User: The target is bacterial large ribosomal subunit protein bL17: MRHRVKMRKLKRPTPHRLALLRQLACDLILSGKIETTTAKAKELRRFVEKLITKAKEFDPNNTKSPQSINSARYIFSFLQNKKAVKKLLEEITPKFKDRPGGYIRIIKLYQRAGDSAQKSIITFVN

The starting nanobody, numbered sequentially, is: QVQLVESGGGVVQTGDSLMLSCTVSGHTSNRILDGWFRQTPRKQREFVAAIFVNDGSTIYGNSVKGRFTVSRDNAKNMVYLRMNSLKPEDTAVYFCAVIVRPRDGDYDDDQIYYWGQGTQVTVSS

Predicted complex (target, then binder):
């Protein structure tokens, strides 16, 4: 029988779940904040924080360096949206230059107990 | 210690506009959002709109996006909700809320809500 911790440790998303995460990540990056279920927000946070960590390897003063090229290609391979990649690299990530982590904030919205899915706002930490 | 007072509710016709005001008095640390919720007699309180204290950016519930605008006057410590193109479905008691995160920690932790008493908006067909 699997432990709960083991089930949370490593999940390779199915093609449908990867497409959902890509869409949500692009929406978050392009709009700066979105409303979604708390469960999706938590999953999206882990994913987008990895992208920001990788985006920090991009040097805006040396866009042709191997590190910058590798970072941009990695992020594009997932987001598959040039506007989202540009915004992540040029507008969002520079705000976190001196921050080691915790780039995403989730704010639970009021909802009575027993409703189908808890809703949250997910946004970037200012 | 935080007190919220809504005003501006009333009876209007379908298609009309209305502006709600919320005066926020008192003090609290770690205030993150000022917002609006609404409630009908048979449904849960529903998120309408919010404005972030730190940068003034906004977010809207899907049912009101494009029709409602939330704004804030920092000097007066007031929060506004401009409601355009009102529909009978918008009939509800509207509550102003201030959302506080009382301590650093997991961003998923429970938030504290301070609520006003509510103001009735009725949209006639």
């Amino acid at each position: 029988m699997r432990h709960r911790v083991k089930m949370r440790k490593l999940k390779r998303p199915t093609p449908h779940r990867l497409a959902l995460l890509r869409q949500l990540a692009c929406d978050l990056i392009l709009s700066g904040k979105i409303e979604t279920t708390t469960a999706k927000a938590k999953e999206l946070r882990r994913f987008v924080e990895k992208l920001i960590t990788k985006a920090k390897e991009f040097d805006p003063n040396n866009t042709k360096s191997p590190q910058s090229i590798n970072s941009a290609r990695y992020i594009f391979s997932f987001l598959q949206n040039k506007k989202a990649v540009k915004k992540l690299l040029e507008e969002i990530t520079p705000k976190f230059k001196d921050r080691p982590g915790g780039y995403i904030r989730i704010i639970k919205l009021y909802q009575r107990a027993g409703d189908s899915a808890q809703k949250s706002i997910i946004t970037f930490v200012n | 210690q935080v007190q919220l007072v809504e005003s501006g509710g009333g009876v209007v016709q379908t298609g009309d506009s209305l502006m709600l005001s919320c005066t926020v008095s008192g003090h609290t640390s770690n205030r993150i959002l000022d917002g609006w919720f609404r409630q009908t007699p048979r449904k849960q309180r529903e998120f309408v709109a919010a404005i972030f204290v730190n940068d003034g950016s906004t977010i809207y519930g899907n049912s009101v996006k494009g029709r409602f605008t939330v704004s804030r006057d920092n000097a007066k410590n007031m929060v506004y909700l401009r409601m355009n193109s009102l529909k009978p479905e918008d009939t509800a008691v509207y509550f102003c809320a201030v959302i506080v995160r009382p301590r650093d920690g997991d961003y998923d932790d429970d938030q504290i809500y301070y609520w006003g008493q509510g103001t009735q908006v009725t949209v006639s067909s």

Model: All structures and binding changes here are computed predictions, not observations.

User: Would Ile59→Met with Tyr113→Thr strengthen the binder's grip?

Model: Yes, predicted binding strengthens, and this becomes the template. In CDR2, Met59 keeps isoleucine's contacts with target Lys33, Ile34 and Ile121, and its longer, flexible chain also reaches Glu35. In CDR3, Thr113 gives up tyrosine's hydrogen bonds to the backbone of target Lys108 and Tyr110. Better packing may outweigh that loss, though neither mutation is tested alone.

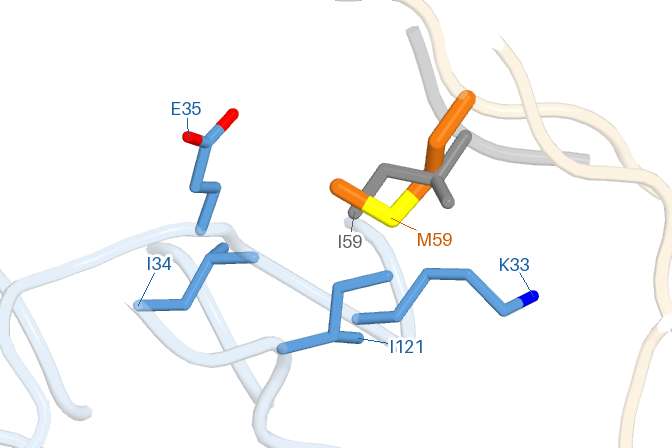
Ile59→Met (old side chain gray, new orange) with target Lys33, Ile34, Glu35 and Ile121 (blue). Dashes in these pictures mark polar contacts in a single prediction; the text goes by what most predictions agree on, which may be fewer bonds.

User: I'm tempted to drop Met59→Gly with Asp108→His. Would I miss a better binder?

Model: No, drop it; modelled binding declines. Glycine loses methionine's packing and only grazes target Lys33, while His108 in CDR3 loses aspartate's contact with target Ile106. The emptied space at 59 is a plausible cause.

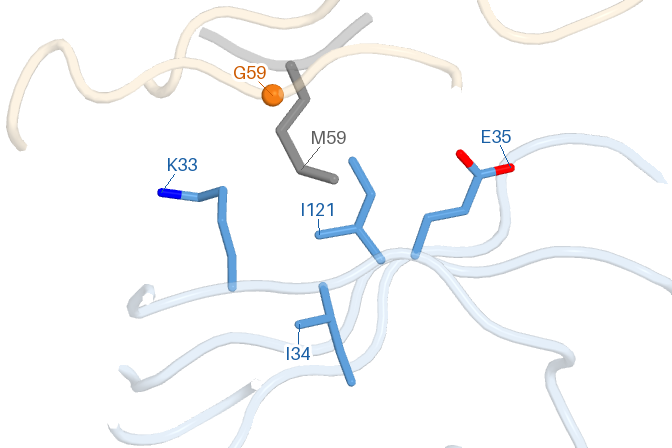
Met59→Gly with target Lys33, Ile34, Glu35 and Ile121.

User: Should Asn54→Gln with Ser57→Phe go into affinity maturation?

Model: It's optional; predicted binding seems unaffected, so the template stays. In CDR2, Gln54 adds a hydrogen bond to the existing contact with target Asn126, while Phe57 trades serine's hydrogen bond to target Lys33 for packing. These changes may offset each other.

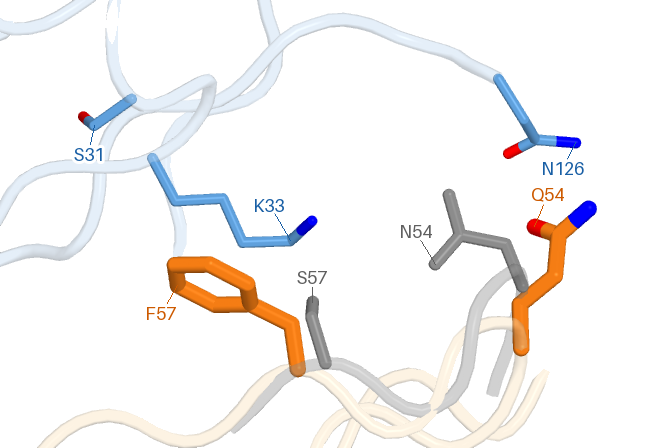
Asn54→Gln and Ser57→Phe with target Ser31, Lys33 and Asn126.

User: Does Asn54→Gly with Asp55→Asn disrupt association?

Model: No, computed association is about the same, and the template stands. Gly54 lets go of target Asn126, and neutral Asn55 loses the salt bridge to target Lys33. Neither contact appears essential in this template.

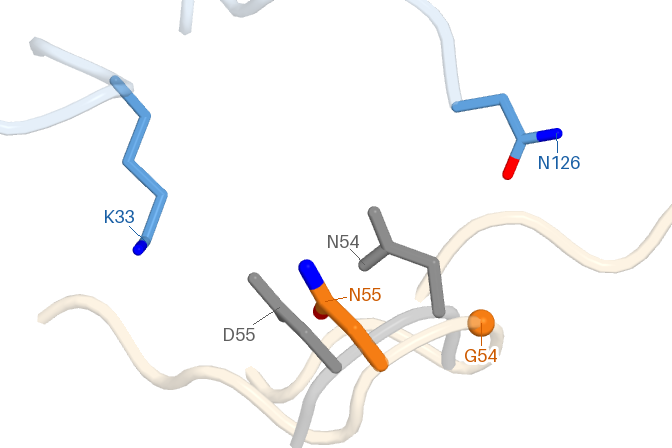
Asn54→Gly and Asp55→Asn with target Lys33 and Asn126.

User: Should I expect Phe52→Asn with Asp55→Glu to boost binding?

Model: No, expect a steep decline. In the template's CDR2, Phe52 rests against target Lys33, Ile107 and Ile121, and Asp55 pairs with that lysine. The mutant cannot be placed reliably, so its contacts are unknown. Since glutamate keeps the charge, the likelier problem is a small polar residue facing a hydrophobic patch.

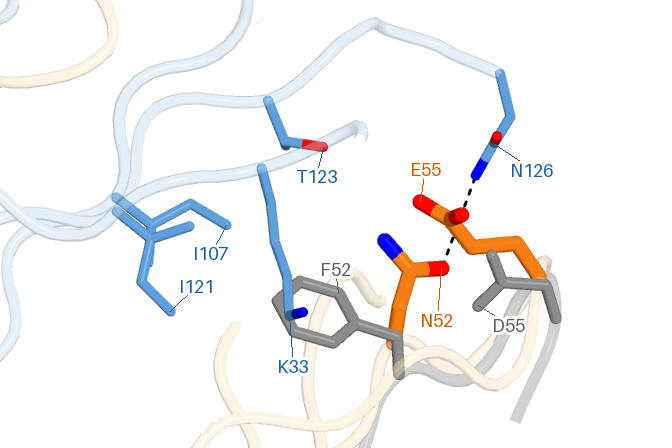
Phe52→Asn and Asp55→Glu with target Lys33, Ile107 and Ile121.

User: Would Val53→Ala with Pro102→Leu tighten the grip?

Model: Yes, the predicted grip tightens, and both join the template. Neither position, in CDR2 and CDR3 respectively, steadily touches the target before or after, so contacts don't explain the gain.

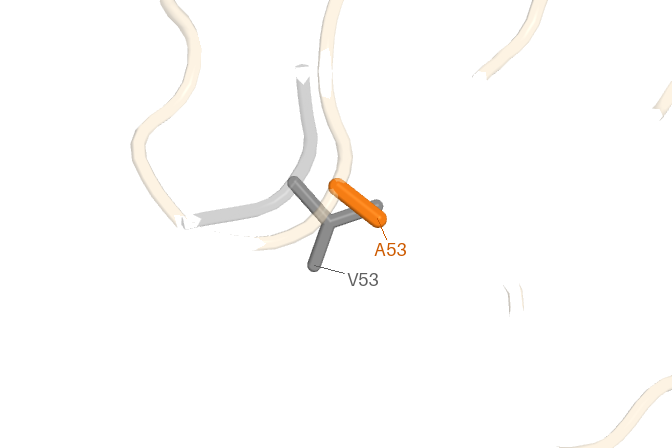
Val53→Ala, with no target residue near enough to show.

User: Would skipping Arg101→Gln with Thr113→Tyr mean missing a better binder?

Model: No, it is predicted to bind about the same, so the template holds. Gln101 removes a CDR3 positive charge beside target Arg105, and Tyr113 regains its hydrogen bond to the backbone of target Lys108. However, the binder shifts, and its Asp106 loses a salt bridge to target Arg99, perhaps cancelling any benefit.

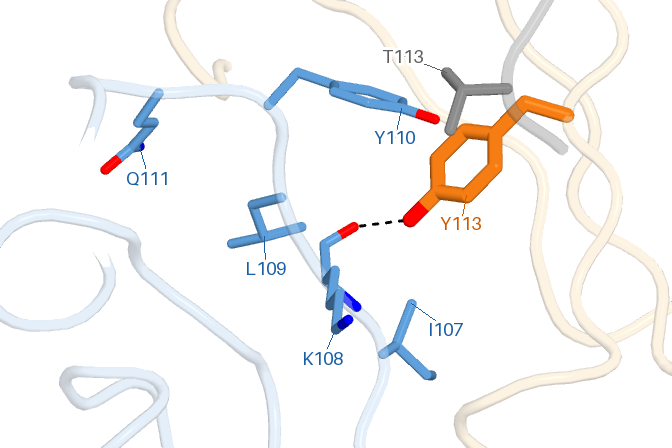
Thr113→Tyr with target Ile107, Lys108, Leu109 and Tyr110.

User: Do Ile32→Val and Arg101→Trp belong in the maturation round?

Model: They're optional; modelled binding hardly moves, and they aren't carried forward. Val32 in CDR1 keeps the contact with target Ile107. Trp101 replaces a like-charge encounter with packing against target Arg105 and Ile107, but the salt bridge from binder Asp106 to target Arg99 again disappears.

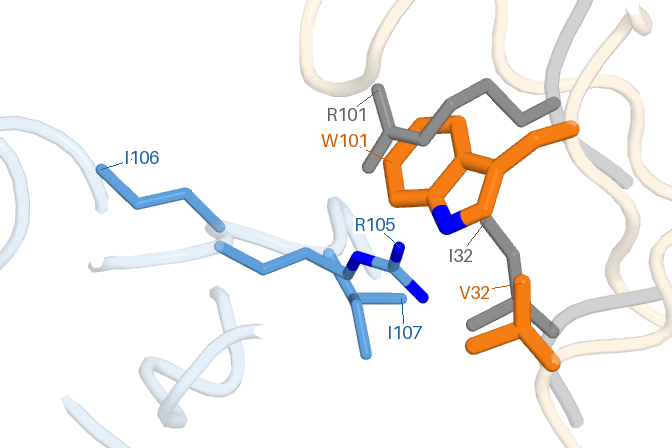
Ile32→Val and Arg101→Trp with target Arg105, Ile106 and Ile107.

User: Does Phe52→Ile with Ser57→Ile disrupt association?

Model: Yes, predicted association weakens. Ile52 touches target Ile107 and Thr123 instead of Lys33 and Ile121, and Ile57 lies against target Lys33 without serine's hydrogen bond. Binder Asp106 also loses target Arg99. Hydrophobicity alone may not suffice at 52, though either mutation could be responsible.

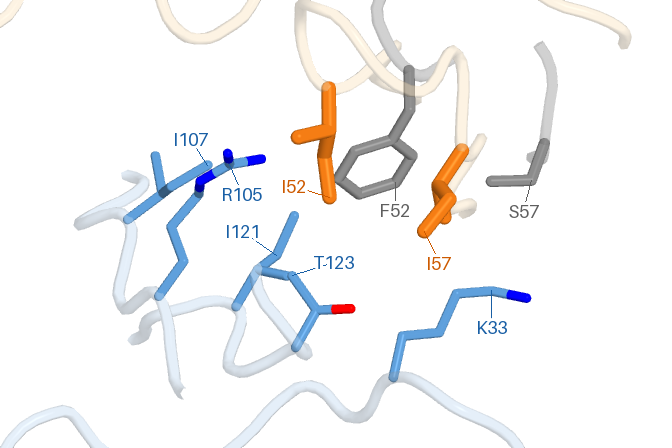
Phe52→Ile and Ser57→Ile with target Lys33, Ile107, Ile121 and Thr123.

User: Is a boost likely from Arg101→Leu with Gln111→Ala?

Model: No, expect a decline. Leu101 meets target Arg105 without charge repulsion, but Ala111 in CDR3 loses glutamine's packing against target Lys108 and its hydrogen bond to that backbone. Other steps replacing Arg101 are neutral, which points tentatively to Ala111.

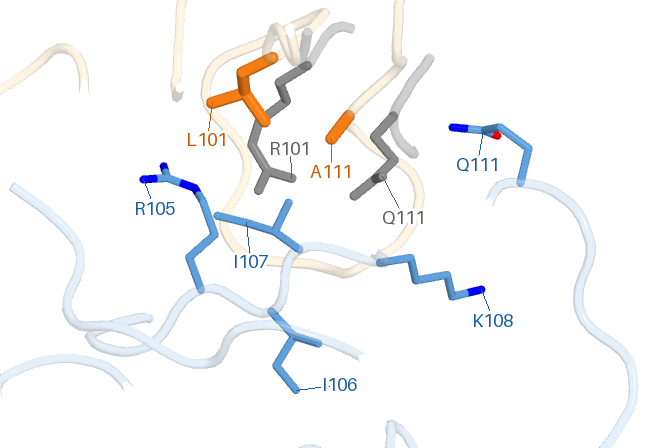
Arg101→Leu and Gln111→Ala with target Arg105, Ile107 and Lys108.

User: Would Thr28→Ile with Asp108→Ser strengthen the binder's hold?

Model: Yes, computed binding improves, making this the template. Position 28 in CDR1 has no steady contact either way. Ser108 gives up aspartate's salt bridge to target Arg45, but binder Asp109 takes it over and hydrogen-bonds to the backbone of target Ile106, while binder Tyr107 meets target Arg99. The gain may come from CDR3 rearranging.

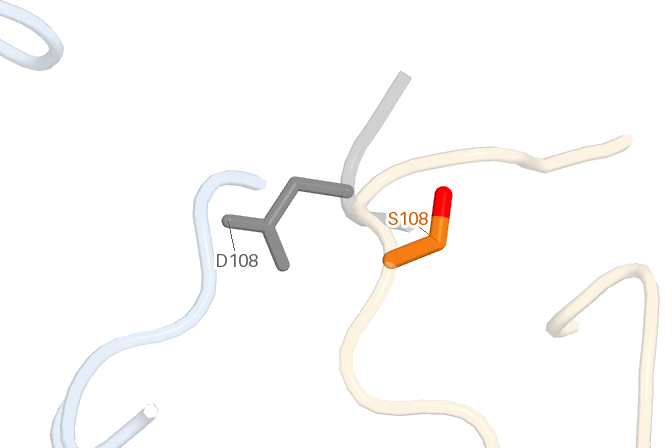
Asp108→Ser, with the old binder overlaid on the new pose and no target residue near enough to show.

User: Would I lose a better binder by dropping the combination of Ile32→Leu, Phe52→Leu and Gly105→Asp?

Model: Yes, keep it as the template; it is predicted to bind better. Leu32 retains target Ile107 and adds Arg105, which the new Asp105 only brushes. Leu52 retains target Lys33 and Ile121 and adds Thr123. Binder Asn54 gains hydrogen bonds to target Thr123 and the Phe124 backbone, although binder Ser57 and Asp109 lose theirs. Leucine may let CDR2 settle closer while preserving hydrophobic contact, but no mutation is isolated.

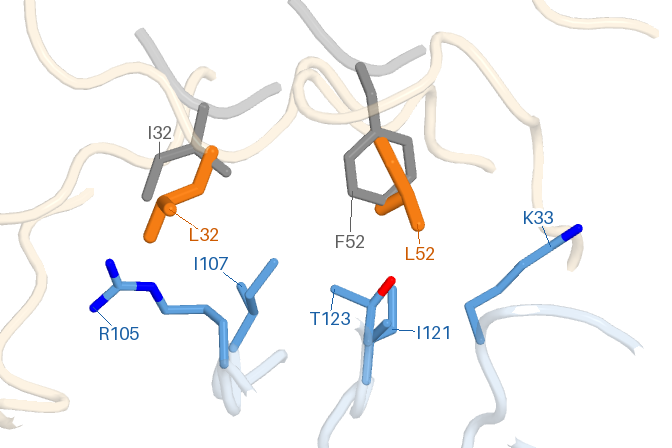
Ile32→Leu and Phe52→Leu with target Lys33, Arg105, Ile107, Ile121 and Thr123.

User: Should Asn54→Trp with Ser57→Leu enter affinity maturation?

Model: No, it seems to undermine predicted binding severely. Trp54 touches target Thr123 and Asn126 but loses asparagine's hydrogen-bond network. Leu57 contacts target Lys33 as serine does, while binder Leu52 loses target Ile121. A bulky ring probably fits poorly where the small amide now makes its bonds.

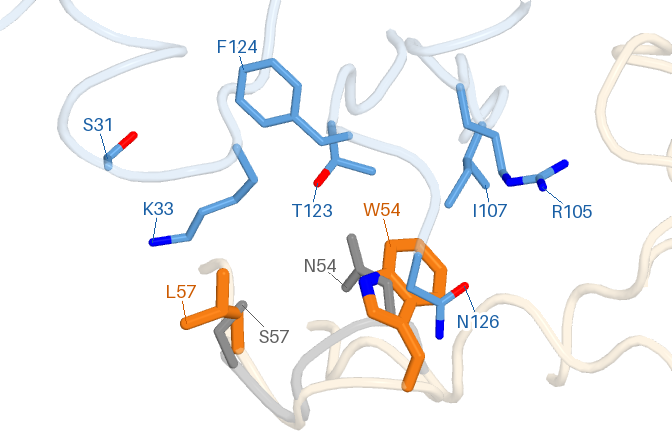
Asn54→Trp and Ser57→Leu with target Lys33, Thr123, Phe124 and Asn126.

User: Do Ser57→Lys, Thr58→Arg and Asp105→Gly together disrupt association?

Model: Yes, modelled association suffers badly. Lys57 still touches target Lys33 and adds a hydrogen bond to the target's Ser31 backbone, while position 58 stays peripheral. Gly105 loses a faint contact with target Arg105, and binder Asp106 loses its salt bridges to target Arg99 and Arg105. Those losses and extra positive charge near target Lys33 may both contribute.

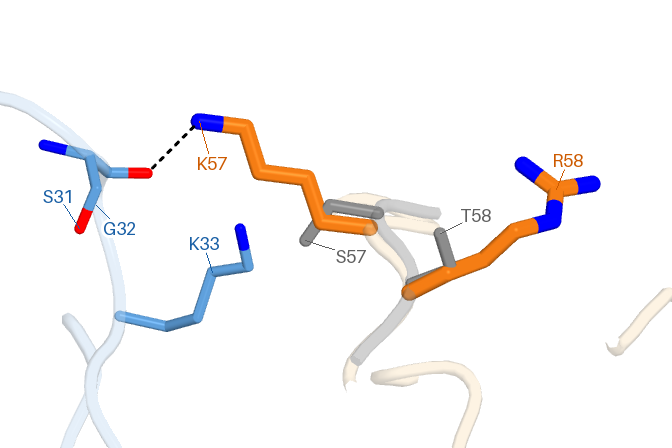
Ser57→Lys and Thr58→Arg with target Ser31, Gly32 and Lys33.

User: Should I expect stronger binding from Leu32→Val with Leu33→Tyr?

Model: No, expect a large drop. In CDR1, the shorter Val32 loses target Arg105, while Tyr33 keeps target Ile107 and adds Leu109 and a hydrogen bond to the Lys108 backbone. Meanwhile, binder Leu52 loses target Ile121, and binder Asn54 loses its bonds to target Thr123 and Phe124. Local gains seem to come at CDR2's expense.

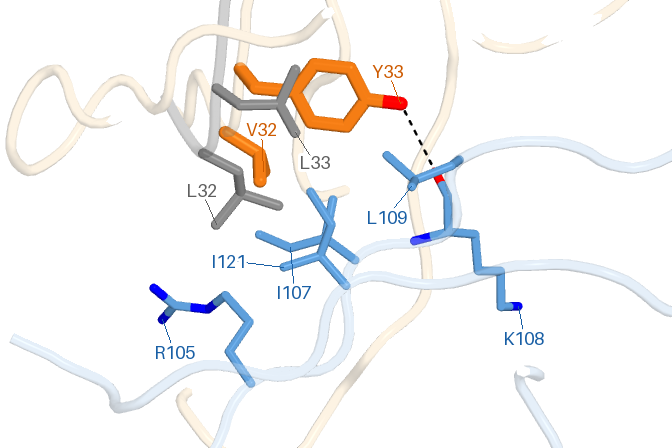
Leu32→Val and Leu33→Tyr with target Arg105, Ile107, Lys108 and Leu109.

User: Would Leu32→Gly, Asp106→Gly and Ser108→Lys together improve the grip?

Model: No, the predicted grip weakens. Gly32 barely reaches target Arg105 and Ile107, Gly106 forfeits the salt bridges to target Arg99 and Arg105, and Lys108 loses serine's backbone hydrogen bond to target Arg105. New contacts, including a salt bridge from binder Asp104 to that arginine, apparently don't compensate.

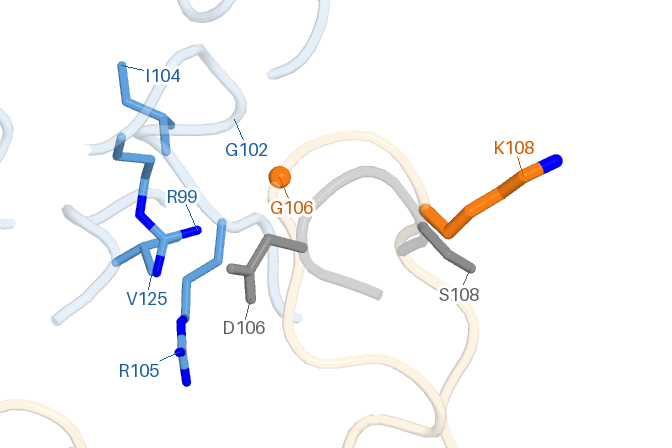
Asp106→Gly and Ser108→Lys with target Arg99, Arg105 and Val125.

User: Which design is best overall, and what does this target want?

Model: The best carries Thr28→Ile, Ile32→Leu, Phe52→Leu, Val53→Ala, Ile59→Met, Pro102→Leu, Gly105→Asp, Asp108→Ser and Tyr113→Thr. It is predicted to bind far better than the start, with a confidently modelled interface.

Its sequence is: QVQLVESGGGVVQTGDSLMLSCTVSGHISNRLLDGWFRQTPRKQREFVAAILANDGSTMYGNSVKGRFTVSRDNAKNMVYLRMNSLKPEDTAVYFCAVIVRLRDDDYSDDQITYWGQGTQVTVSS

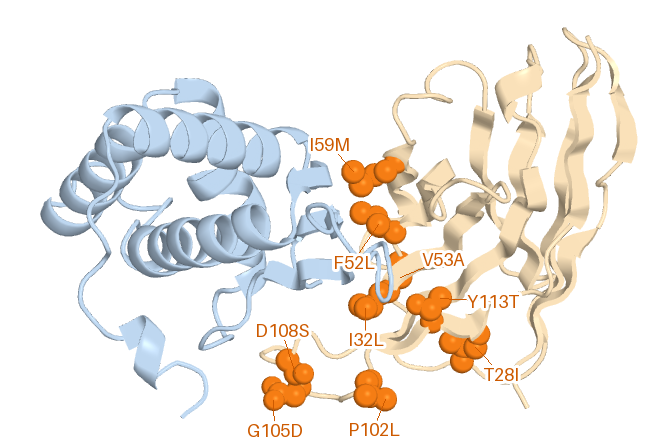
The final complex, with the target pale blue, the binder pale orange and mutated side chains as orange spheres.

The predictions favor hydrophobic side chains against the target's strands: binder Leu32 and Leu33 on target Ile107, and binder Leu52 and Met59 around target Lys33 and Ile121. They also favor amides that hydrogen-bond to the target's backbone, with binder Asn54 at target Phe124 and binder Gln111 at target Lys108. Acidic CDR3 residues complement the basic surface, with Asp106 pairing with target Arg99 and Arg105, and Asp109 with target Arg45. Binder position 101 appears tolerant.

Because the mutations come in groups, individual blame is uncertain. Still, the predictions argue against glycine at binder positions 32, 59 or 106, asparagine or isoleucine at 52, bulky rings at 33 or 54, alanine at 111, and added positive charge at 57, 58 or 108.